The binder covers a surface of the DUF4251 domain-containing protein from Maribacter sp. where short stretches of strand meet neighbouring loops, placing basic side chains beside a patch of aromatic and aliphatic ones. The binder is a nanobody of 117 residues, and both chains are numbered sequentially rather than by an antibody convention. All structures are computed, and the effect of each replacement is inferred from the predicted interface rather than measured.

The target sequence is: MLFKKTLLVYLLMGFVTIGNAQSKAERKKEKAEKALAAYNEFKSLVDSGSYIFKADWVTTAKGRSINIQSGNYHLKVEDGKAEGSLPYFGVSQSAGYGQAAGIAFNADTRDYKVKYNDKKRRATINMNIDAKDEKLQIIMNASAGGSSISVSSSRRNSIRYNGMITKL

The starting nanobody sequence is: QVQLQESGGGLVQPGGSLRLSCAASGSISGVYVVGWYRQAPGKQREPVAISYPGDLADYAEPVKGRFTISRDNAQNKVYLQMNSLKPEDTAVYYCWLFNLGLAKESWGQGTQVTVSS

Folding the sequences together gives this model.
């Protein structure tokens, strides 16, 4: 009688402990599987060469961050071409010129390169654009969870945007 | 489209002060970035001061500490206080607006500032 009661208590404690550990381990495994699946989907999107970066924030050369979600600001990449419409705000004299109307282009990409970092689940995407009045170098640091682009220009100071990459 | 009209330019001696005013025909609150540009003879138009939503401002290095941009959203006006003026500040000064939502800009006609002894 006492022997059966003692064994039952150990079994109940064991089941509760195992159940909690399995539940915690199961949640951790599920999170890791979702993160890997998101990264693989992201890589597939980038590898397709067909995606859009939607800009939510611009950061000026002086470090001012402005919310730009009110507009339709973007960088679209499709079939070896890039189409962009991005706001530009700059008072830096290093370029000596300013165009307040922003950065706009629709042109073939040159020197398009993608480098993946599987450990950090990120990509670095480089491209050059011959826009109408300027030459642009674009460096994108992208992930499934968020992306930034840095735009360097032959005419004006570099500027940065934060946003998300999604499919077209 | 918002129309802009500058005033307050003129001739001033080195070390003097001027206050430029820009009247907007519509609201400049919300999604508007406002600023002042200038164009000296034989040079390209350049930014001087930019005011962002949320009371943030940036200044070109040659004017930092001497010029102050401000806005009055209730009266739809933009100001540029220019202190310690130098001959190299001589230019036509333009008021500028940018609507972040529409990706559209507006320019004033300009006001002449001349700094000479």
């Amino acid at each position: 009688m006492l022997f059966k009661k003692t064994l039952l208590v150990y079994l109940l404690m064991g089941f509760v402990t195992i159940g909690n550990a399995q539940s915690k381990a199961e949640r951790k495994k599920e999170k890791a599987e979702k993160a890997l699946a998101a990264y693989n989907e992201f890589k597939s999107l980038v590898d397709s060469g067909s995606y859009i970066f939607k800009a939510d924030w611009v950061t000026t050369a002086k470090g001012r961050s402005i919310n730009i979600q009110s507009g339709n600001y973007h960088l679209k990449v499709e079939d070896g071409k890039a189409e962009g419409s991005l706001p530009y705000f700059g008072v830096s004299q290093s370029a000596g010129y300013g165009q307040a109307a922003g950065i706009a282009f629709n042109a073939d990409t040159r020197d398009y390169k993608v480098k993946y970092n599987d450990k950090k689940r990120r990509a670095t995407i480089n491209m050059n654009i011959d826009a109408k009045d300027e030459k642009l170098q674009i460096i994108m640091n992208a992930s499934a969870g968020g992306s930034s682009i840095s735009v360097s220009s032959s005419r004006r100071n570099s500027i940065r945007y934060n946003g998300m990459i999604t499919k077209l | 489209q918002v129309q802009l009209q500058e005033s307050g330019g003129g001739l001033v001696q080195p070390g003097g002060s001027l206050r430029l005013s820009c009247a907007a025909s519509g609201s400049i609150s919300g999604v508007y970035v406002v600023g002042w540009y200038r164009q000296a003879p034989g040079k390209q138009r350049e930014p001087v001061a930019i005011s962002y939503p949320g009371d943030l401002a940036d200044y070109a290095e040659p004017v930092k500490g001497r010029f102050t941009i401000s806005r009055d959203n209730a009266q739809n006006k933009v100001y540029l206080q220019m202190n310690s003026l130098k001959p190299e500040d001589t230019a036509v000064y333009y008021c500028w607006l940018f609507n972040l939502g529409l990706a559209k800009e507006s320019w004033g006609q300009g006001t002449q500032v001349t700094v000479s002894s």

In the starting model, nanobody residues Val33 (CDR1), Tyr52 (CDR2) and Trp96, Phe98 and Leu100 (CDR3) gather around target Phe89, while CDR2 also runs alongside target Lys62 and Arg64. Each trial is made on, and compared with, the best design so far, called the template.

The first trial, Tyr59Arg/Leu100Phe, greatly reduces predicted binding. In the template, Tyr59 of CDR2 forms a backbone hydrogen bond to target Lys62, and Leu100 forms one to target Tyr73 while resting against Phe89. The variant cannot be placed reliably on the target. An arginine may be repelled by the nearby lysine, or a phenylalanine may crowd the apolar patch, but the two effects cannot be separated. Neither replacement is kept.

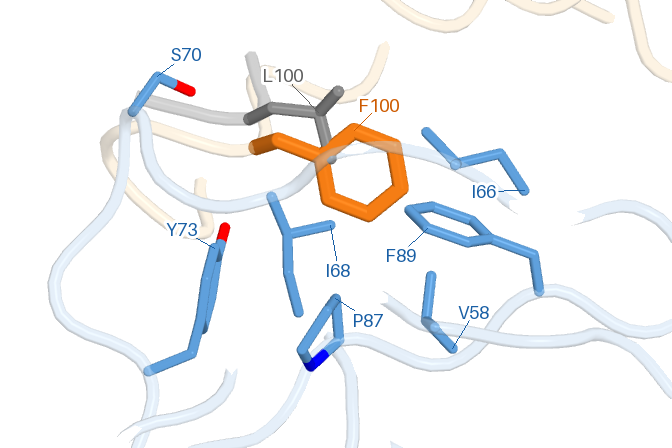
Leu100Phe overlaid on the template's pose near target Ile68, Tyr73 and Phe89, with the old side chain gray, the new one orange and target residues blue. In every panel, a dashed line is a polar contact in that particular model; the text counts only contacts that most of the models share.

With Asp55Ser/Asn99Asp/Leu100Ile, predicted binding is improved, and this variant becomes the template. Position 55 in CDR2 has no consistent target contact before or after, and position 99 in CDR3 only grazes target Tyr73 in either form. Ile100 keeps the backbone hydrogen bond to Tyr73 but lies against target Ile68 instead of Phe89. Its branching close to the backbone may suit that part of the hydrophobic surface, although the gain cannot be assigned to any one replacement.

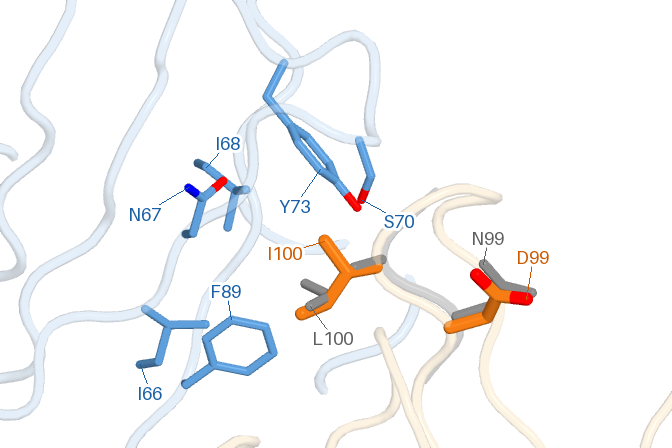
Leu100Ile and Asn99Asp beside target Ile68, Ser70, Tyr73 and Phe89.

Val33Pro, in CDR1, is predicted to diminish binding sharply and is discarded. Both valine and proline contact target Phe89, so the contacts do not explain the loss. Proline restricts the backbone and lacks an amide hydrogen, which could disturb the nanobody's local structure.

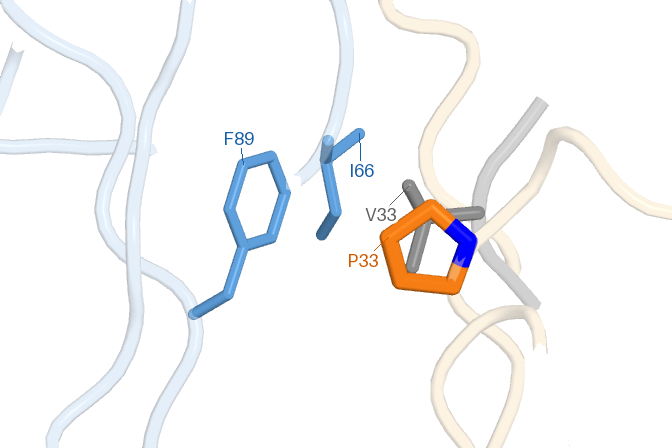
Val33Pro next to target Ile66 and Phe89.

Predicted affinity is much lower for Tyr52Gln. The template's tyrosine lies against target Thr60, Arg64, Ile66 and Phe89, spanning the strand residues and the adjacent loop, whereas the variant has no dependable binding geometry. Glutamine can still form hydrogen bonds, but it probably cannot replace the broad, flat face of the ring. Tyr52 stays.

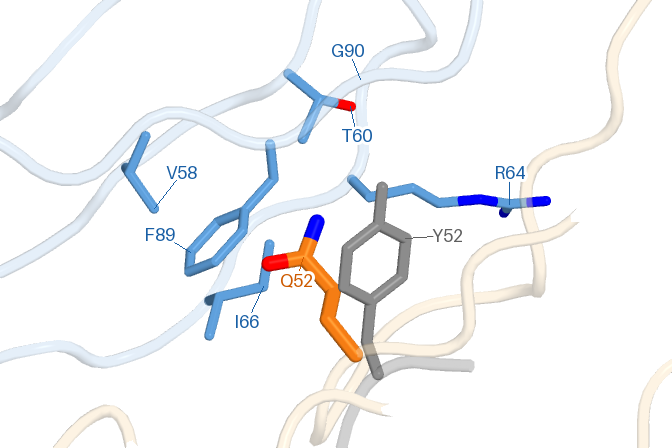
Tyr52Gln superimposed on the template's pose among target Thr60, Arg64, Ile66 and Phe89.

The CDR3 replacement Phe98Tyr underperforms badly in silico and is not retained. Phe98 sits against target Pro87 and Phe89, and with tyrosine the arrangement of the complex becomes uncertain. The only chemical difference is a hydroxyl group, which suggests that this apolar site offers it either too little room or no hydrogen-bonding partner.

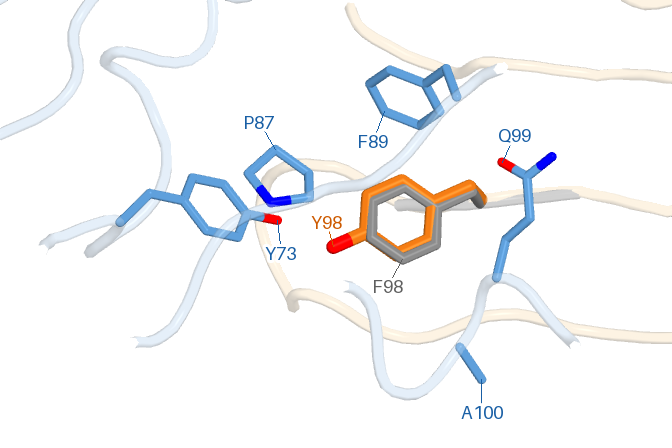
Phe98Tyr laid onto the template's pose near target Tyr73, Pro87 and Phe89.

Tyr52Asn is expected to reduce affinity severely, so the template stands. The tyrosine's contacts with target Thr60, Arg64, Ile66 and Phe89 give way to a complex that cannot be modelled with confidence. Asparagine is even shorter than glutamine, and the two results together imply that a polar amide does not fill this space.

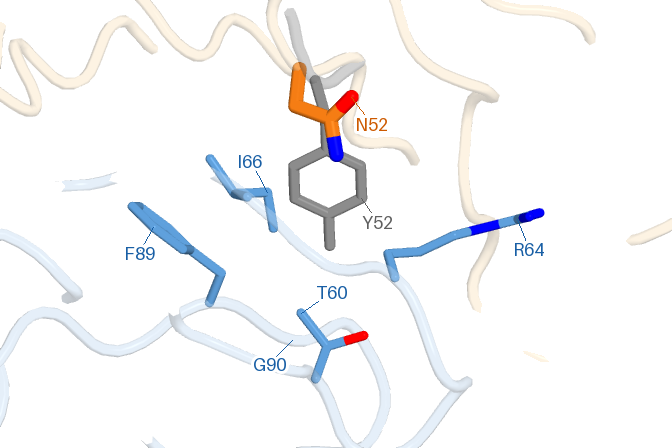
Tyr52Asn overlaid on the template's pose, with target Thr60, Arg64, Ile66 and Phe89.

Gly101Lys, in CDR3, is predicted to boost binding and is carried forward. Glycine only brushes target Ser70 and Gly71, while lysine lies against Ser70. No salt bridge appears, so the benefit plausibly comes from the added contact surface, or from a less flexible loop once glycine is gone.

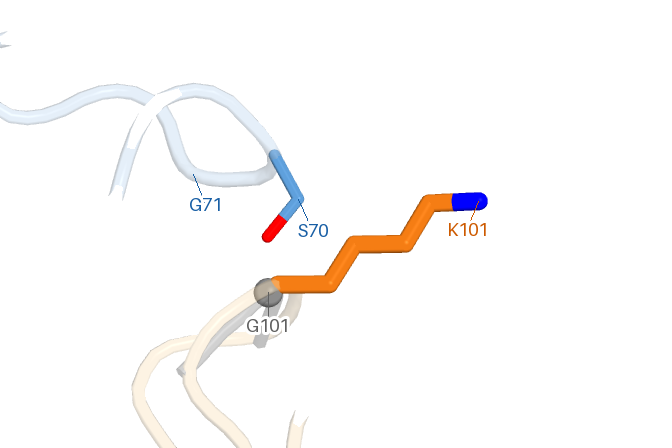
Gly101Lys beside target Ser70 and Gly71.

After Asp58Glu, in CDR2, predicted binding is essentially unchanged. Aspartate contacts target Lys62, Arg64 and Val91 and forms a salt bridge with Arg64. The longer glutamate still touches these residues and reaches Thr60, forming hydrogen bonds to it and to the backbone of Val91, but it gives up the salt bridge. The gains and the loss appear to cancel, and the template keeps its aspartate.

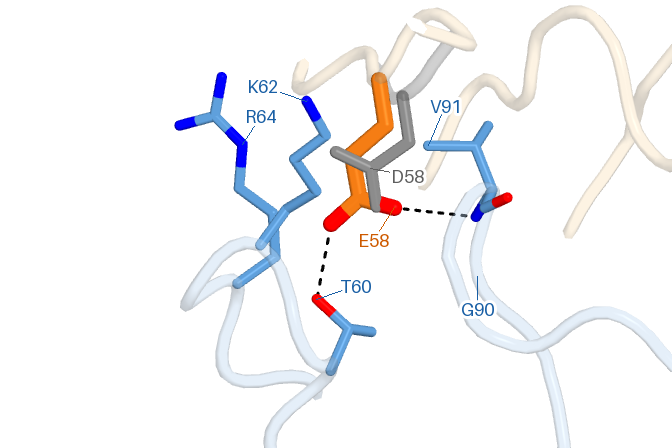
Asp58Glu among target Thr60, Lys62, Arg64 and Val91.

For Tyr52Trp/Tyr59Phe/Glu105Arg, predicted affinity is far lower, and the variant is set aside. The replacements affect the packing of Tyr52, the residue whose backbone bonds to target Lys62, and the contact of Glu105 in CDR3 with target Ala100. No reliable complex emerges, and this trial alone cannot distinguish among a larger ring, a lost hydroxyl and a reversed charge.

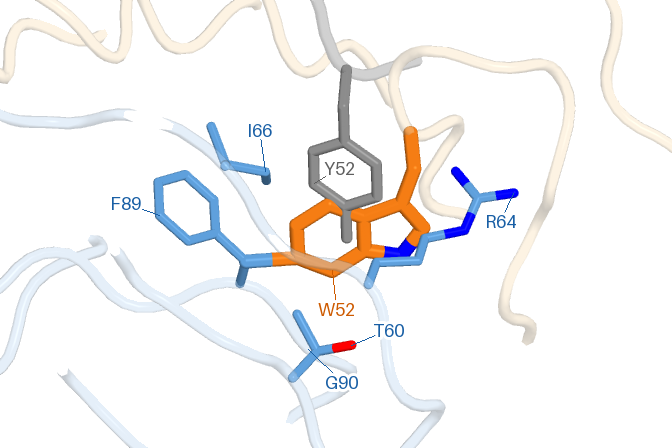
Tyr52Trp from the triple variant, with target Thr60, Arg64, Ile66 and Phe89.

Tyr52Trp on its own strongly reduces predicted binding and is also dropped. Tryptophan reaches the same target residues as tyrosine, but the nanobody shifts, and its Asp58 no longer packs against target Arg64 or Val91. The larger ring seems to fit only at the expense of neighbouring contacts. This replacement could therefore account for the preceding result, though it does not show that the other two were harmless.

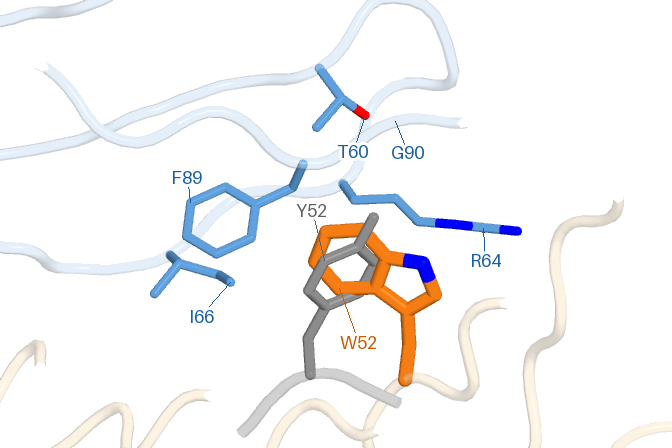
Tyr52Trp alone, surrounded by target Thr60, Arg64, Ile66 and Phe89.

Ala57Ser leaves predicted binding about the same, and alanine remains in the template. Either residue at this CDR2 position forms a backbone hydrogen bond to target Arg64. Because the interaction uses the main chain, a small addition to the side chain presumably matters little.

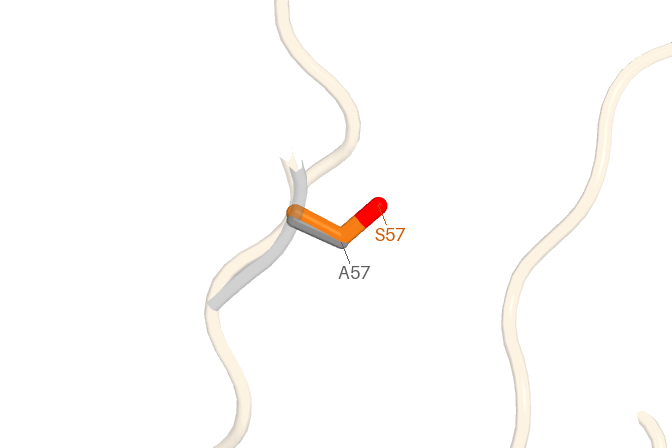
Ala57Ser, with no target residue close enough to be drawn.

The Trp96Tyr variant underperforms the template in silico and is not adopted. Tryptophan at this CDR3 position rests on target Phe89, whereas tyrosine loses that contact and only skims target Ala101. Nanobody Glu105 gains a hydrogen bond to the backbone of Ala101, but this apparently does not make up for the reach of the larger ring.

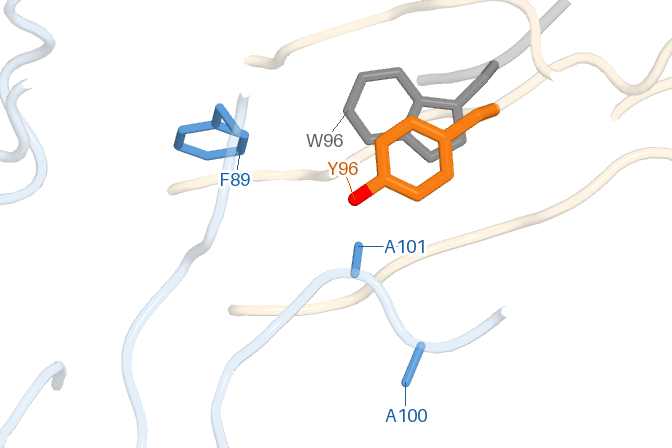
Trp96Tyr near target Phe89, Ala100 and Ala101.

Tyr52His is predicted to diminish binding greatly, leaving the template as it is. In place of the tyrosine's contacts with target Thr60, Arg64, Ile66 and Phe89, there is no well-defined interface. Histidine is aromatic but smaller and more polar. Taken with the amides and tryptophan, it suggests that the site selects for the size and shape of tyrosine, and that aromaticity alone is insufficient.

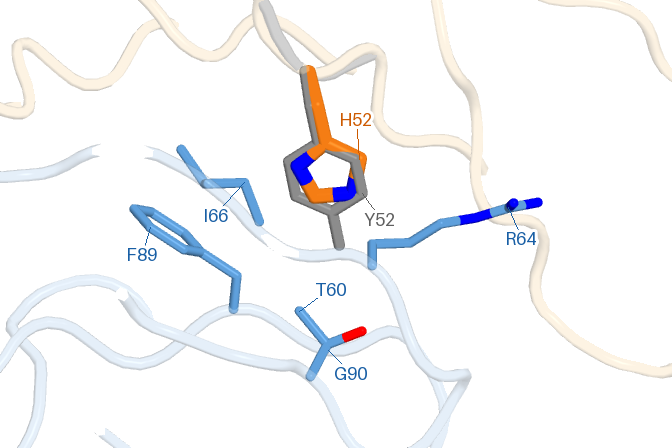
Tyr52His superimposed on the template's pose beside target Thr60, Arg64, Ile66 and Phe89.

Asp58Glu/Tyr59Glu is expected to enhance affinity, and the pair enters the template. Glu58 again trades the salt bridge with target Arg64 for hydrogen bonds to Thr60 and the Val91 backbone. Glu59 loses the backbone hydrogen bond to target Lys62 and makes only marginal contact with Lys62 and Val91, while nanobody Phe98 loses a contact with target Tyr73. Since Asp58Glu alone makes no clear difference on the same template, the gain appears to depend on Tyr59Glu, by itself or together with Glu58. The direct contacts do not explain it, but extra negative charge near the target's Lys62 and Arg64 is a plausible cause.

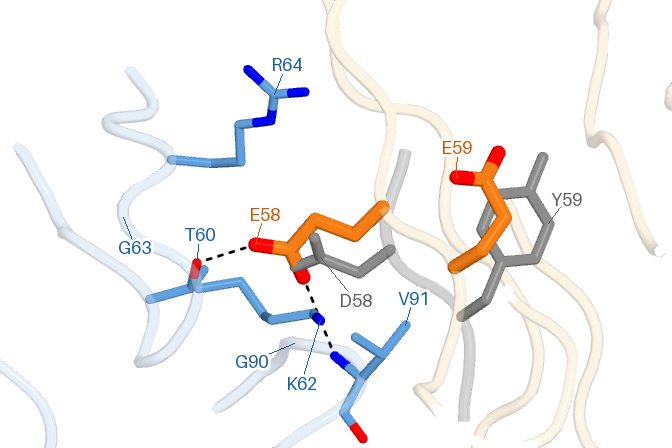
Asp58Glu and Tyr59Glu alongside target Thr60, Lys62, Arg64 and Val91.

With Glu58Pro, predicted binding is drastically reduced, so glutamate is retained. The template's residue bonds to target Thr60 and Val91 and lies against Lys62 and Arg64, while the variant has no trustworthy placement. Proline supplies neither the charge nor those hydrogen bonds, and it may also distort the backbone next to nanobody Ala57.

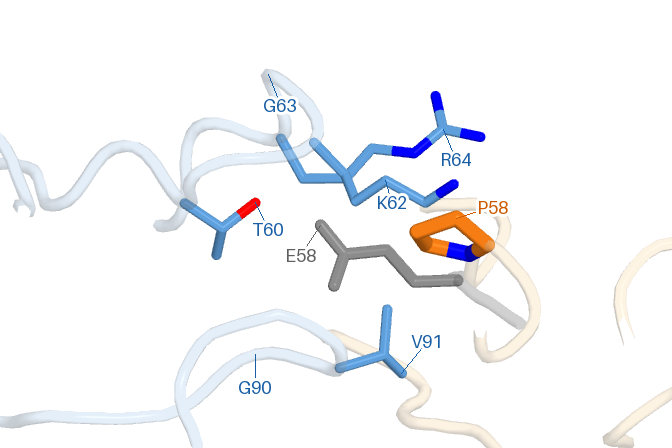
Glu58Pro laid onto the template's pose near target Thr60, Lys62, Arg64 and Val91.

Glu58Phe/Trp96Val/Lys101His underperforms by a wide margin in silico and is rejected. It alters the polar contacts around target Thr60, the tryptophan on target Phe89 and the lysine on target Ser70, and the resulting model is too uncertain to show new contacts. Losing the acid and shrinking the tryptophan are both plausible causes in light of earlier trials, but neither is isolated here.

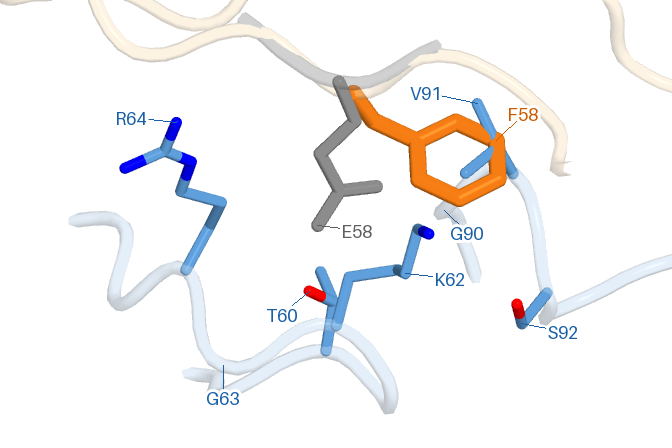
Glu58Phe overlaid on the template's pose among target Thr60, Lys62, Arg64 and Val91.

Val31Met/Asp99Leu/Ile100Trp gives a much lower predicted affinity and is not kept. In the template, Val31 of CDR1 and Asp99 lightly touch target Ser70 and Tyr73, respectively, and Ile100 contacts target Ile68 while its backbone bonds to Tyr73. The variant's position on the target is unresolved. Crowding by tryptophan would agree with the earlier variant containing Leu100Phe, although both aromatic residues come with other replacements.

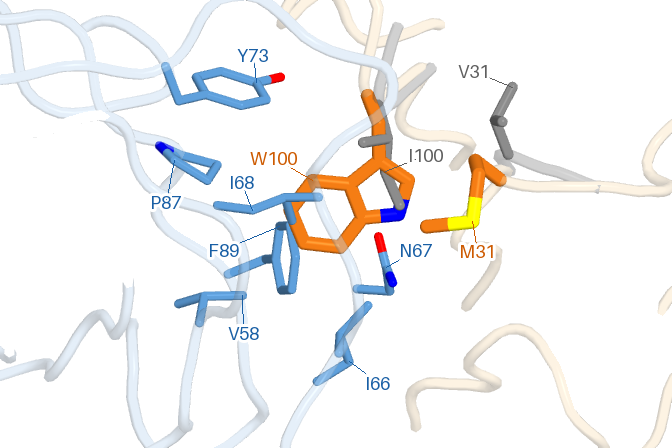
Ile100Trp and Val31Met superimposed on the template's pose near target Ile66, Ile68, Tyr73 and Phe89.

The best design overall is thus Asp55Ser/Asp58Glu/Tyr59Glu/Asn99Asp/Leu100Ile/Gly101Lys. Its predicted binding is greatly improved over that of the starting nanobody, and its interface is modelled with confidence.

Its sequence is: QVQLQESGGGLVQPGGSLRLSCAASGSISGVYVVGWYRQAPGKQREPVAISYPGSLAEEAEPVKGRFTISRDNAQNKVYLQMNSLKPEDTAVYYCWLFDIKLAKESWGQGTQVTVSS

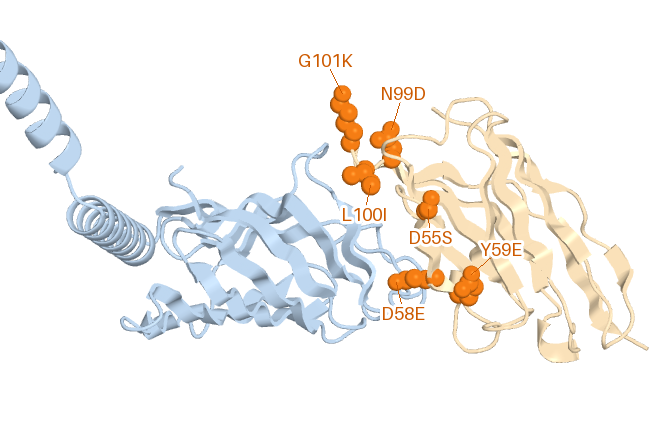
The whole final complex, with the target pale blue, the nanobody pale orange and the side chains that differ from the start as orange spheres.

Against this target, the predictions favor a closely fitted hydrophobic cluster around target Phe89, made of nanobody Val33, Tyr52, Trp96 and Phe98. Position 52 prefers tyrosine to every alternative tried, position 96 the larger tryptophan to tyrosine, and position 98 a ring without a hydroxyl. Nanobody Pro47 and Ile50 cover target Val91, and Gln44 meets target Gly96 and Tyr97, although these positions are untested.

The predicted gains lie around that cluster. In CDR2 the models favor acidic residues at 58 and 59, near target Lys62 and Arg64, while either alanine or serine at 57 maintains the backbone hydrogen bond. In CDR3 they favor lysine over glycine at 101, against target Ser70, and accommodate a branched aliphatic residue at 100, against target Ile68. They disfavor proline at 33 or 58, even the conservative aromatic exchanges tried within the cluster and, more tentatively, a bulky ring at 100 or a positive charge at 59.